Engineer: The target is a cupin from Labilibaculum, possibly just one domain of it: MGDLKLMQEYAHKGEGFSPLYISGEWQVAQINYAPNQAIGSITSIDIHFKTDELFVLLKGTAILIAAIRNDGKVLSFETTLMKQGVVYNIPKMVWHNIALEPTAEVLIFEDKNSHLGEYEIVDLSLEEQKSLTQQLKKTIFDNTQIGATK

The starting design is a 92-residue minibinder: MRITADLTGLSADDQSRVRLLAEAFFLDDDIDDVEIEYKTNADDDDDDKYTLFGRLFGGRFRFDFKFKLASVDDIYDAFKSAYRELQRRRRQ

In silico complex, binder last:
């Protein structure tokens, strides 16, 4: 008889993206800072066709990015400075990414099979990358308040 | 661009915010490194209780700044002032 574990623990301490838990219906992953997720370093966006994707900020600060894209071009970006204690949903069929500062850690919840051809990643043009970076800066300037209590 | 910061004395949340603001103000093709230091002024009875230091550098580029601050709330305006001076010098 194998041992039955009644409680199981998962954690991610390293850089970047790591799956933590995969079940028959959904998975939990964590994304920590890596240089390719820095504010000036976002070069792509992705879309999931059949699953929503939930984001929860654990530590630090992160900016969630959504985009409207048509005919291979981004028409607009929407950016939100994440707050702890809030669950953010990116609905299926919404182009998105996330920008992280060096201390940020974010949990992600999505369908177990989201990587099996039910998603797409596209590169942003240099003009689109510059537009996104400008909008990320604006979001930071508009929403970052030093000295505020948690 | 790489940000190194010694922000001892600020809350964890404020340390994260300072790093974000430094990136937002100073992200630039000519700047490889940003060093930020924030410290409480010892044995000082004037209104400026803190000092903010910054060093920006890369390749042929160098720009340093120092501000005495009365409050942690002044960090945003200090970065903004440093940014304005940086832009003024680069137009020269």
């Amino acid at each position: 008889m194998g041992d039955l574990k009644l409680m199981q623990e998962y954690a991610h301490k390293g850089e970047g993206f790591s799956p933590l838990y995969i079940s028959g219906e959904w998975q939990v992953a964590q994304i920590n800072y890596a240089p390719n997720q820095a504010i000036g370093s976002i070069t792509s966006i992705d879309i999931h066709f059949k699953t929503d994707e939930l984001f929860v900020l654990l530590k630090g600060t992160a900016i969630l990015i959504a985009a409207i894209r048509n005919d291979g071009k981004v028409l607009s970006f929407e950016t939100t400075l994440m707050k702890q204690g809030v669950v953010y949903n990116i609905p299926k069929m919404v182009w998105h990414n996330i920008a992280l500062e060096p201390t940020a850690e974010v949990l992600i919840f999505e369908d177990k099979n989201s990587h099996l051809g039910e998603y797409e990643i596209v590169d942003l043009s240099l003009e689109e990358q510059k537009s996104l970076t400008q909008q990320l800066k604006k979001t930071i300037f508009d929403n970052t308040q030093i000295g505020a209590t948690k | 661009m790489r940000i190194t910061a010694d922000l001892t004395g600020l809350s964890a949340d404020d340390q994260s915010r300072v790093r974000l603001l430094a990136e937002a103000f100073f992200l630039d093709d000519d700047i490889d490194d940003v060093e930020i230091e924030y410290k409480t002024n010892a044995d000082d009875d004037d209104d400026d209780k803190y000092t903010l230091f910054g060093r920006l550098f890369g390749g042929r580029f160098r720009f340093d700044f120092k501000f005495k601050l009365a409050s942690v709330d002044d960090i945003y305006d200090a970065f903004k002032s440093a940014y304005r001076e940086l832009q003024r010098r680069r137009r020269q």

Where do they meet?

Analyst: The site includes a target helix bearing K137, I140 and F141, the following loop from T144 to A148, and loop residues I39, T61 and E101. The binder mainly presents its first helix. All structures and changes in binding here are computed, not measured.

Engineer: Would you expect L20R with A24Y, both in the binder's first helix, to loosen its hold?

Analyst: Yes, the predicted hold loosens. Binder L20 lies against target I39, E101 and I140, and A24 against K137, I140 and F141. The variant has no reliable pose. Added charge or bulk may disturb this largely nonpolar patch.

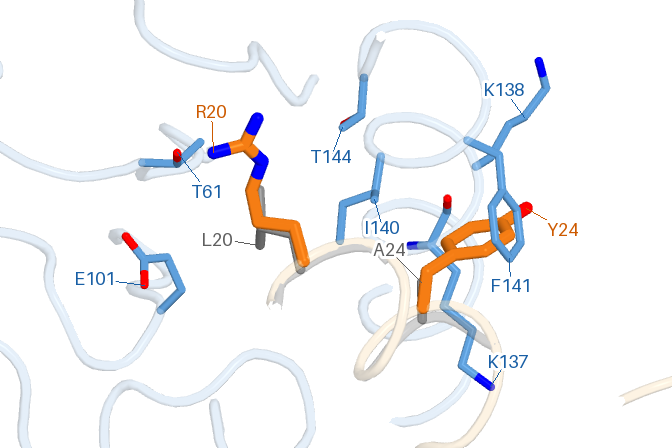
L20R and A24Y overlaid on the earlier pose near target E101, I140 and F141, with old side chains gray, new ones orange and target residues blue. In every panel, a dashed line is a polar contact in that particular model; only those that persist from model to model count as bonds in the text.

Engineer: Is E23R with F25A, in the same helix, harmful or helpful?

Analyst: Helpful, the predictions suggest. Binder R23 keeps the contact E23 makes with target I39 and adds a salt bridge to E101, while A25 gives up the phenylalanine's contact with target F141. Opposite charges plausibly help, though neither mutation is tested alone. Both carry forward.

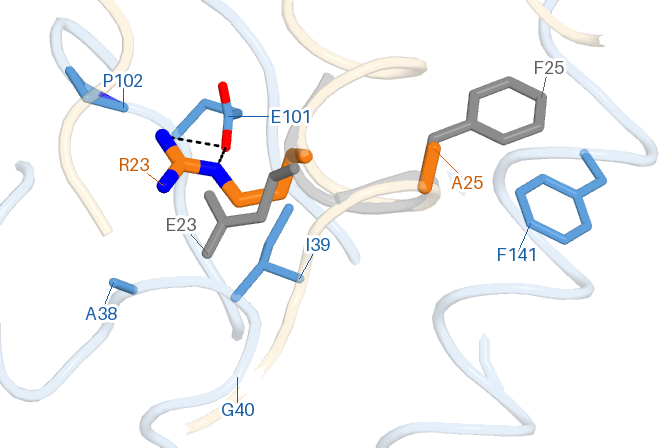
E23R and F25A with target I39, E101 and F141.

Engineer: Do D14P and A24G, also in that helix, leave binding better or worse than in the best design so far?

Analyst: Far worse, as modelled, with no dependable pose. Binder D14 touches target I146 and hydrogen-bonds to the G147 backbone, while A24 meets I140 and F141. Proline and glycine lack those side-chain groups, and either could unsettle the helix.

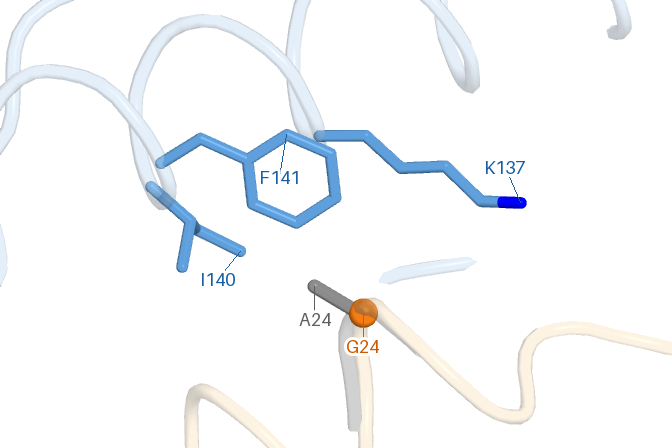
A24G overlaid on the earlier pose beside target K137, I140 and F141.

Engineer: What would you expect from L20T alone?

Analyst: Expect much weaker binding. Binder L20 now sits among target T61, E101 and I140, and threonine yields no convincing pose. It is probably too short and polar to fill that space.

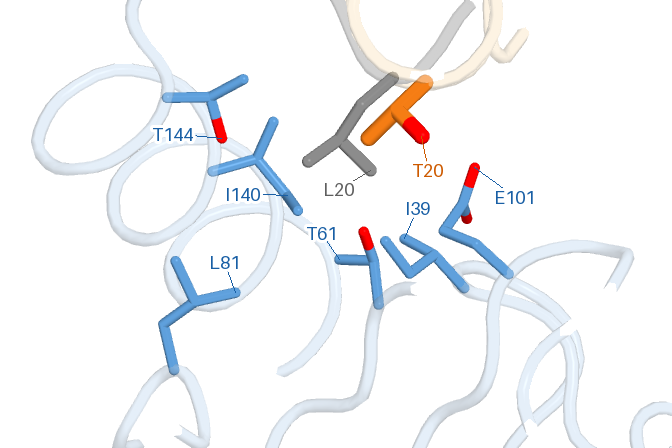
L20T among target T61, E101 and I140.

Engineer: Would D14Y loosen the hold?

Analyst: Yes, greatly, in the prediction. Tyrosine still touches target I146 but loses the hydrogen bond to G147. Binder R17 also shifts its backbone partner from target A148 to Q145. The small aspartate seems to help register this loop.

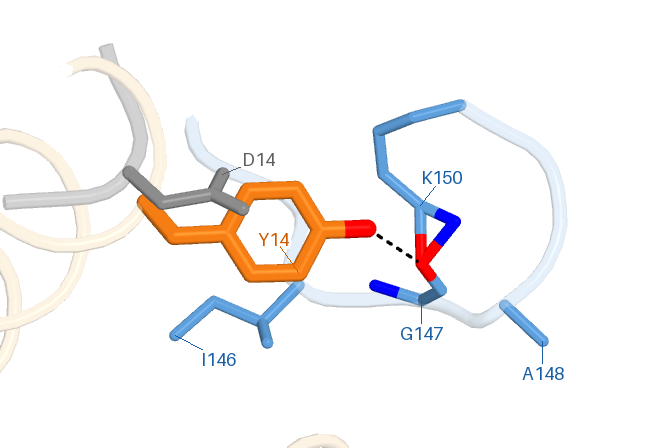
D14Y beside target I146, G147 and A148.

Engineer: Does D14H, with D74E in the second helix, help or harm?

Analyst: It is predicted to harm. Histidine likewise keeps target I146 and loses G147, and binder R17 again leaves A148. Binder position 74 has no stable contact either way. The resemblance to D14Y points toward position 14.

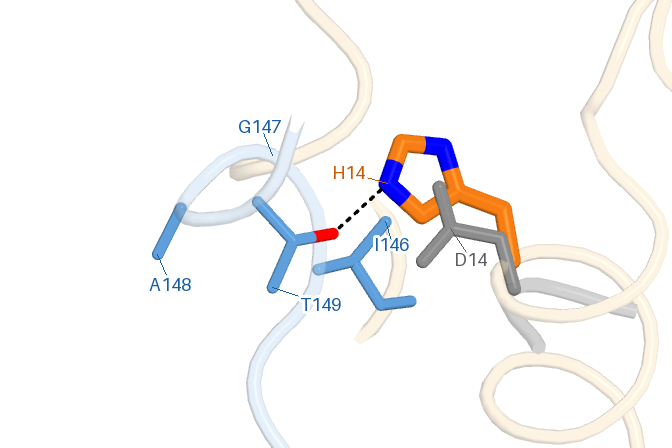
D14H beside target I146, G147 and A148.

Engineer: Better or worse with D47I, in a binder loop?

Analyst: Neither; computed binding looks about equal. Both side chains lie away from the target, which probably explains the indifference. D47 stays.

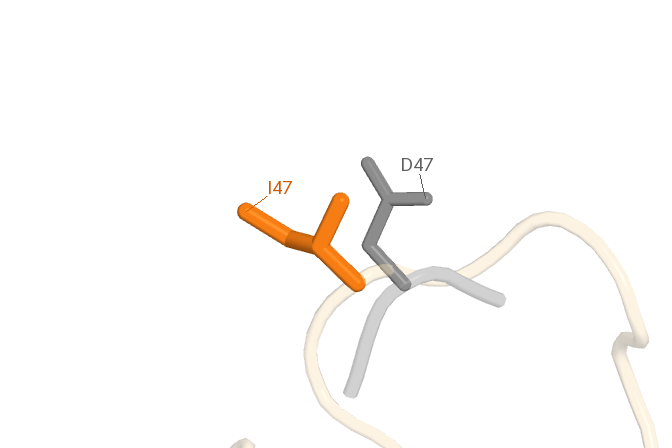
D47I, with no target residue close enough to draw.

Engineer: What should I expect from L20N with A24V?

Analyst: Much weaker binding, likely, and no trustworthy pose. Asparagine puts a polar amide where binder L20 meets target I140, and valine branches where A24 nestles against I140 and F141. Either could be responsible.

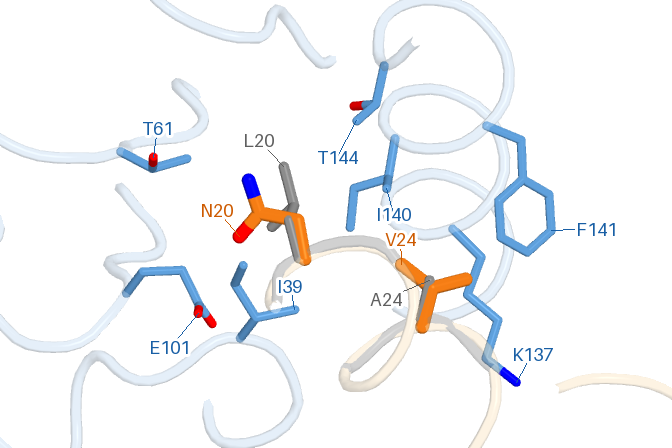
L20N and A24V overlaid on the earlier pose near target E101, I140 and F141.

Engineer: Would A24P, with Y76L in the second helix, weaken the grip?

Analyst: Yes, the modelled grip is far weaker. Binder A24 and Y76 both touch target F141, and the variant finds no credible placement. Proline may distort the first helix, but losing the tyrosine could contribute too.

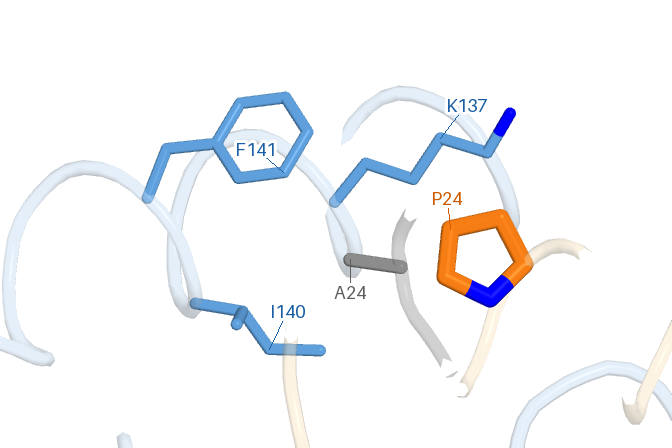
A24P overlaid on the earlier pose beside target I140 and F141.

Engineer: Is R17F in the first helix, with L27F in the loop after it, harmful or helpful?

Analyst: Very harmful, by prediction, leaving the pose uncertain. Binder R17 runs along target T144, I146 and A148, hydrogen-bonding to the A148 backbone. L27 fits among target I39, G40, T133 and K137. Phenylalanine cannot make arginine's bond and may crowd the leucine's space.

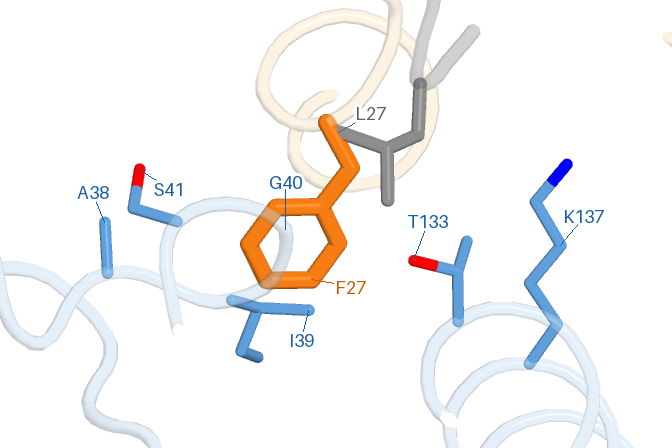
L27F overlaid on the earlier pose among target I39, G40, T133 and K137.

Engineer: Does D73V, in the second helix, leave binding better or worse?

Analyst: About equal, as computed. Aspartate and valine both only graze target I146, so a nonpolar side chain apparently has little to gain here. D73 stays.

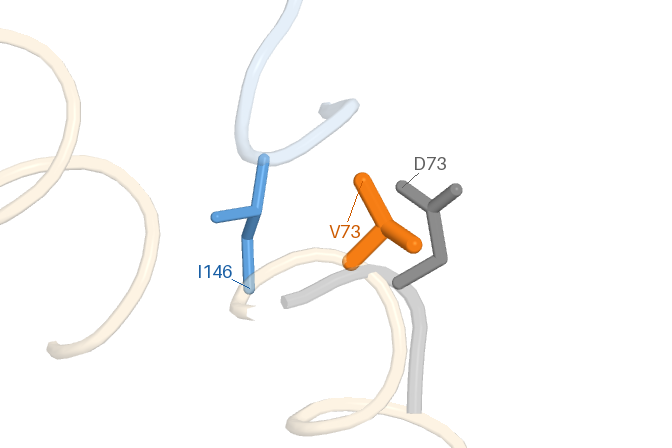
D73V near target I146.

Engineer: What would you expect from R17L with V18Y, its neighbour in the helix?

Analyst: Expect far weaker binding, with no settled pose. Leucine cannot supply binder R17's hydrogen bond to target A148, and tyrosine adds considerable bulk where V18 touches I146. Their effects can't be separated.

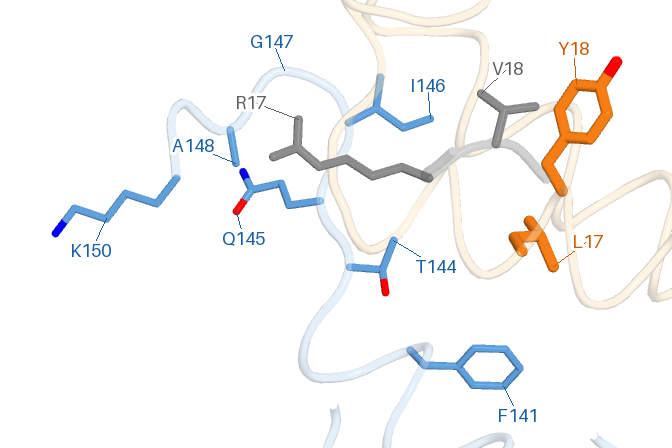
R17L and V18Y overlaid on the earlier pose along target T144, I146 and A148.

Engineer: Would L20F loosen the hold?

Analyst: Yes, sharply, in the model, and no reliable pose replaces leucine's fit against target T61, E101 and I140. Phenylalanine is nonpolar too, so this spot seems to select for size and shape as well.

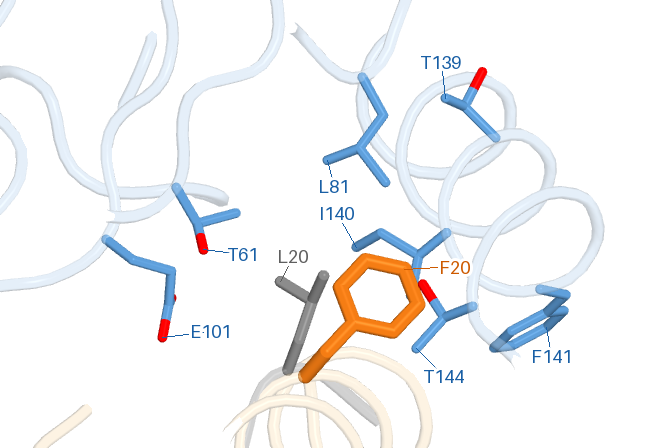
L20F overlaid on the earlier pose among target T61, E101 and I140.

Engineer: Is V18A, with D29A in the loop after the first helix, harmful or helpful?

Analyst: Very helpful, the predictions say. Alanine at 18 only brushes target I146, which valine rests against, and position 29 has no lasting contact either way. Elsewhere, binder L21 gains target F141 and D28 gains Q134 and K137, while R17 loses some contact with A148. The helix may seat better, though neither mutation can take sole credit. Both are kept.

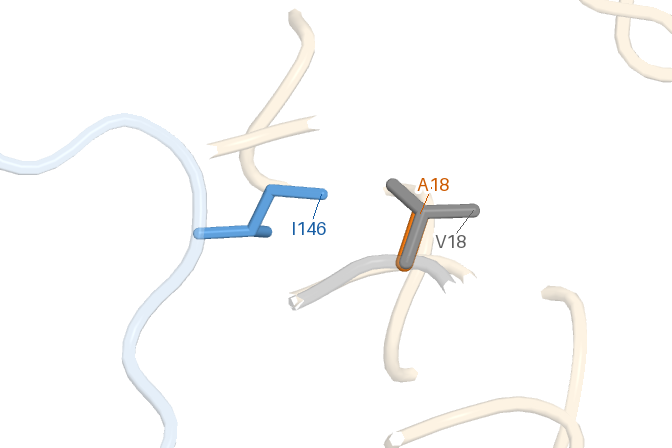
V18A beside target I146.

Engineer: Better or worse than the best design so far with L27I?

Analyst: Worse, as predicted. Isoleucine touches the same target residues, I39, G40, T133 and K137, but binder D28 loses its contact with K137. Branching nearer the backbone may shift the loop.

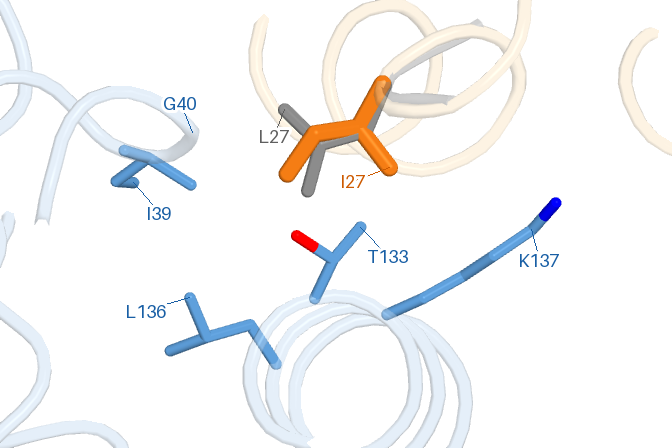
L27I among target I39, G40, T133 and K137.

Engineer: What would you expect from L10V, in the loop before the first helix?

Analyst: Weaker binding, likely. Binder L10 just reaches target I146, and the shorter valine makes no persistent contact. So small a loss hardly explains the result; leucine may also support the binder's fold.

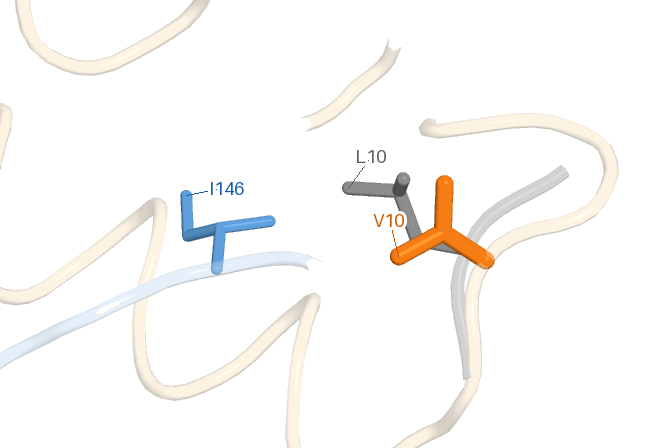
L10V near target I146.

Engineer: Would Y76K loosen the hold?

Analyst: No, the predicted hold tightens. Binder Y76 simply leans on target F141. Lysine keeps that contact, adds Q145, and hydrogen-bonds to Q145 and the backbones of F141 and T144. Its amine probably suits the carbonyls exposed where the target helix ends. K76 carries forward.

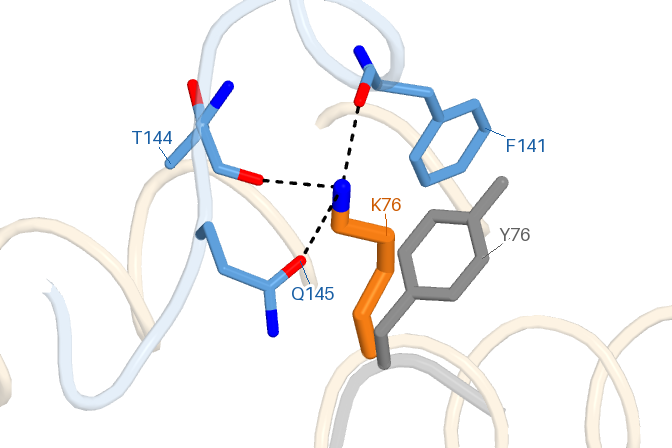
Y76K with target F141, T144 and Q145.

Engineer: Is V72F with K76N, both in the second helix, harmful or helpful?

Analyst: Very harmful, as modelled. Binder F72 touches target I146 as valine does, and N76 keeps F141 but loses all of lysine's hydrogen bonds. Binder D14 also loses target I146 and G147. Asparagine is probably too short, and the ring may displace the target loop.

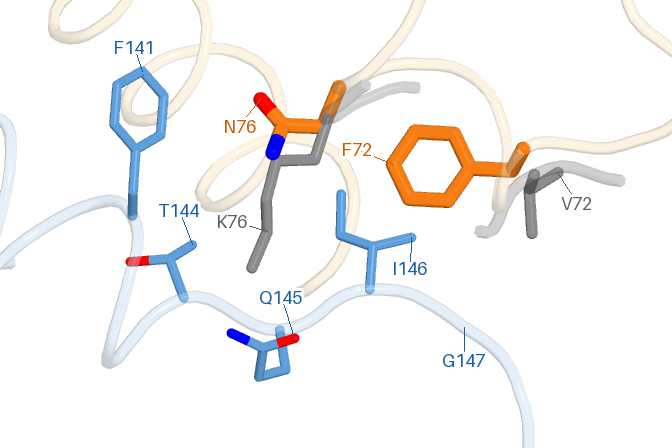
V72F and K76N along target F141, Q145 and I146.

Engineer: Which design comes out best overall?

Analyst: The one from the Y76K step, which also carries V18A, E23R, F25A and D29A. It is predicted to bind far better than the start, with a confidently modelled interface: MRITADLTGLSADDQSRARLLARAAFLDADIDDVEIEYKTNADDDDDDKYTLFGRLFGGRFRFDFKFKLASVDDIKDAFKSAYRELQRRRRQ

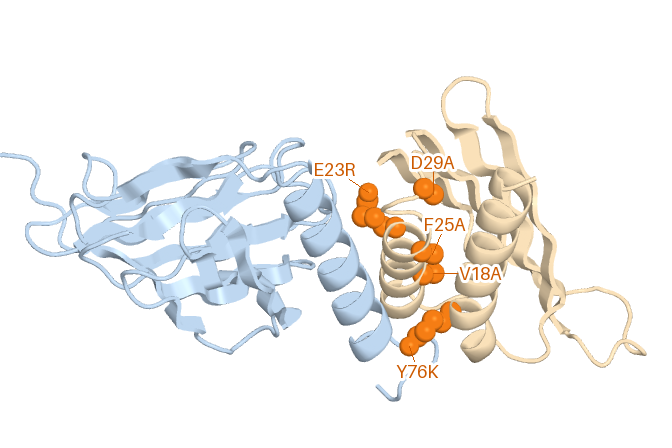
The final complex, target pale blue and binder pale orange, with side chains that differ from the start as orange spheres.

Engineer: So what does this target want from a binder?

Analyst: The predictions favor a closely fitted nonpolar centre. Binder L20, L21 and A24 cover target I140 and F141, L27 fits beside I39, and V72 and I75 meet I146. Around them, the favored design has polar side chains with specific partners: D14 for the target G147 backbone, R23 for E101, D28 for Q134 and K137, and the long K76 for the helix end and Q145. It also keeps R17 along the target loop and has alanines at 18, 25 and 29, though these positions, like 23 and 24, only ever change in pairs.

The predictions argue against rings at binder position 14, against either threonine or phenylalanine at 20, and against even the mild swaps L27I and L10V. Every pair that replaces A24 or R17 also fares worse, while nonpolar swaps at 47 and 73 bring no predicted gain.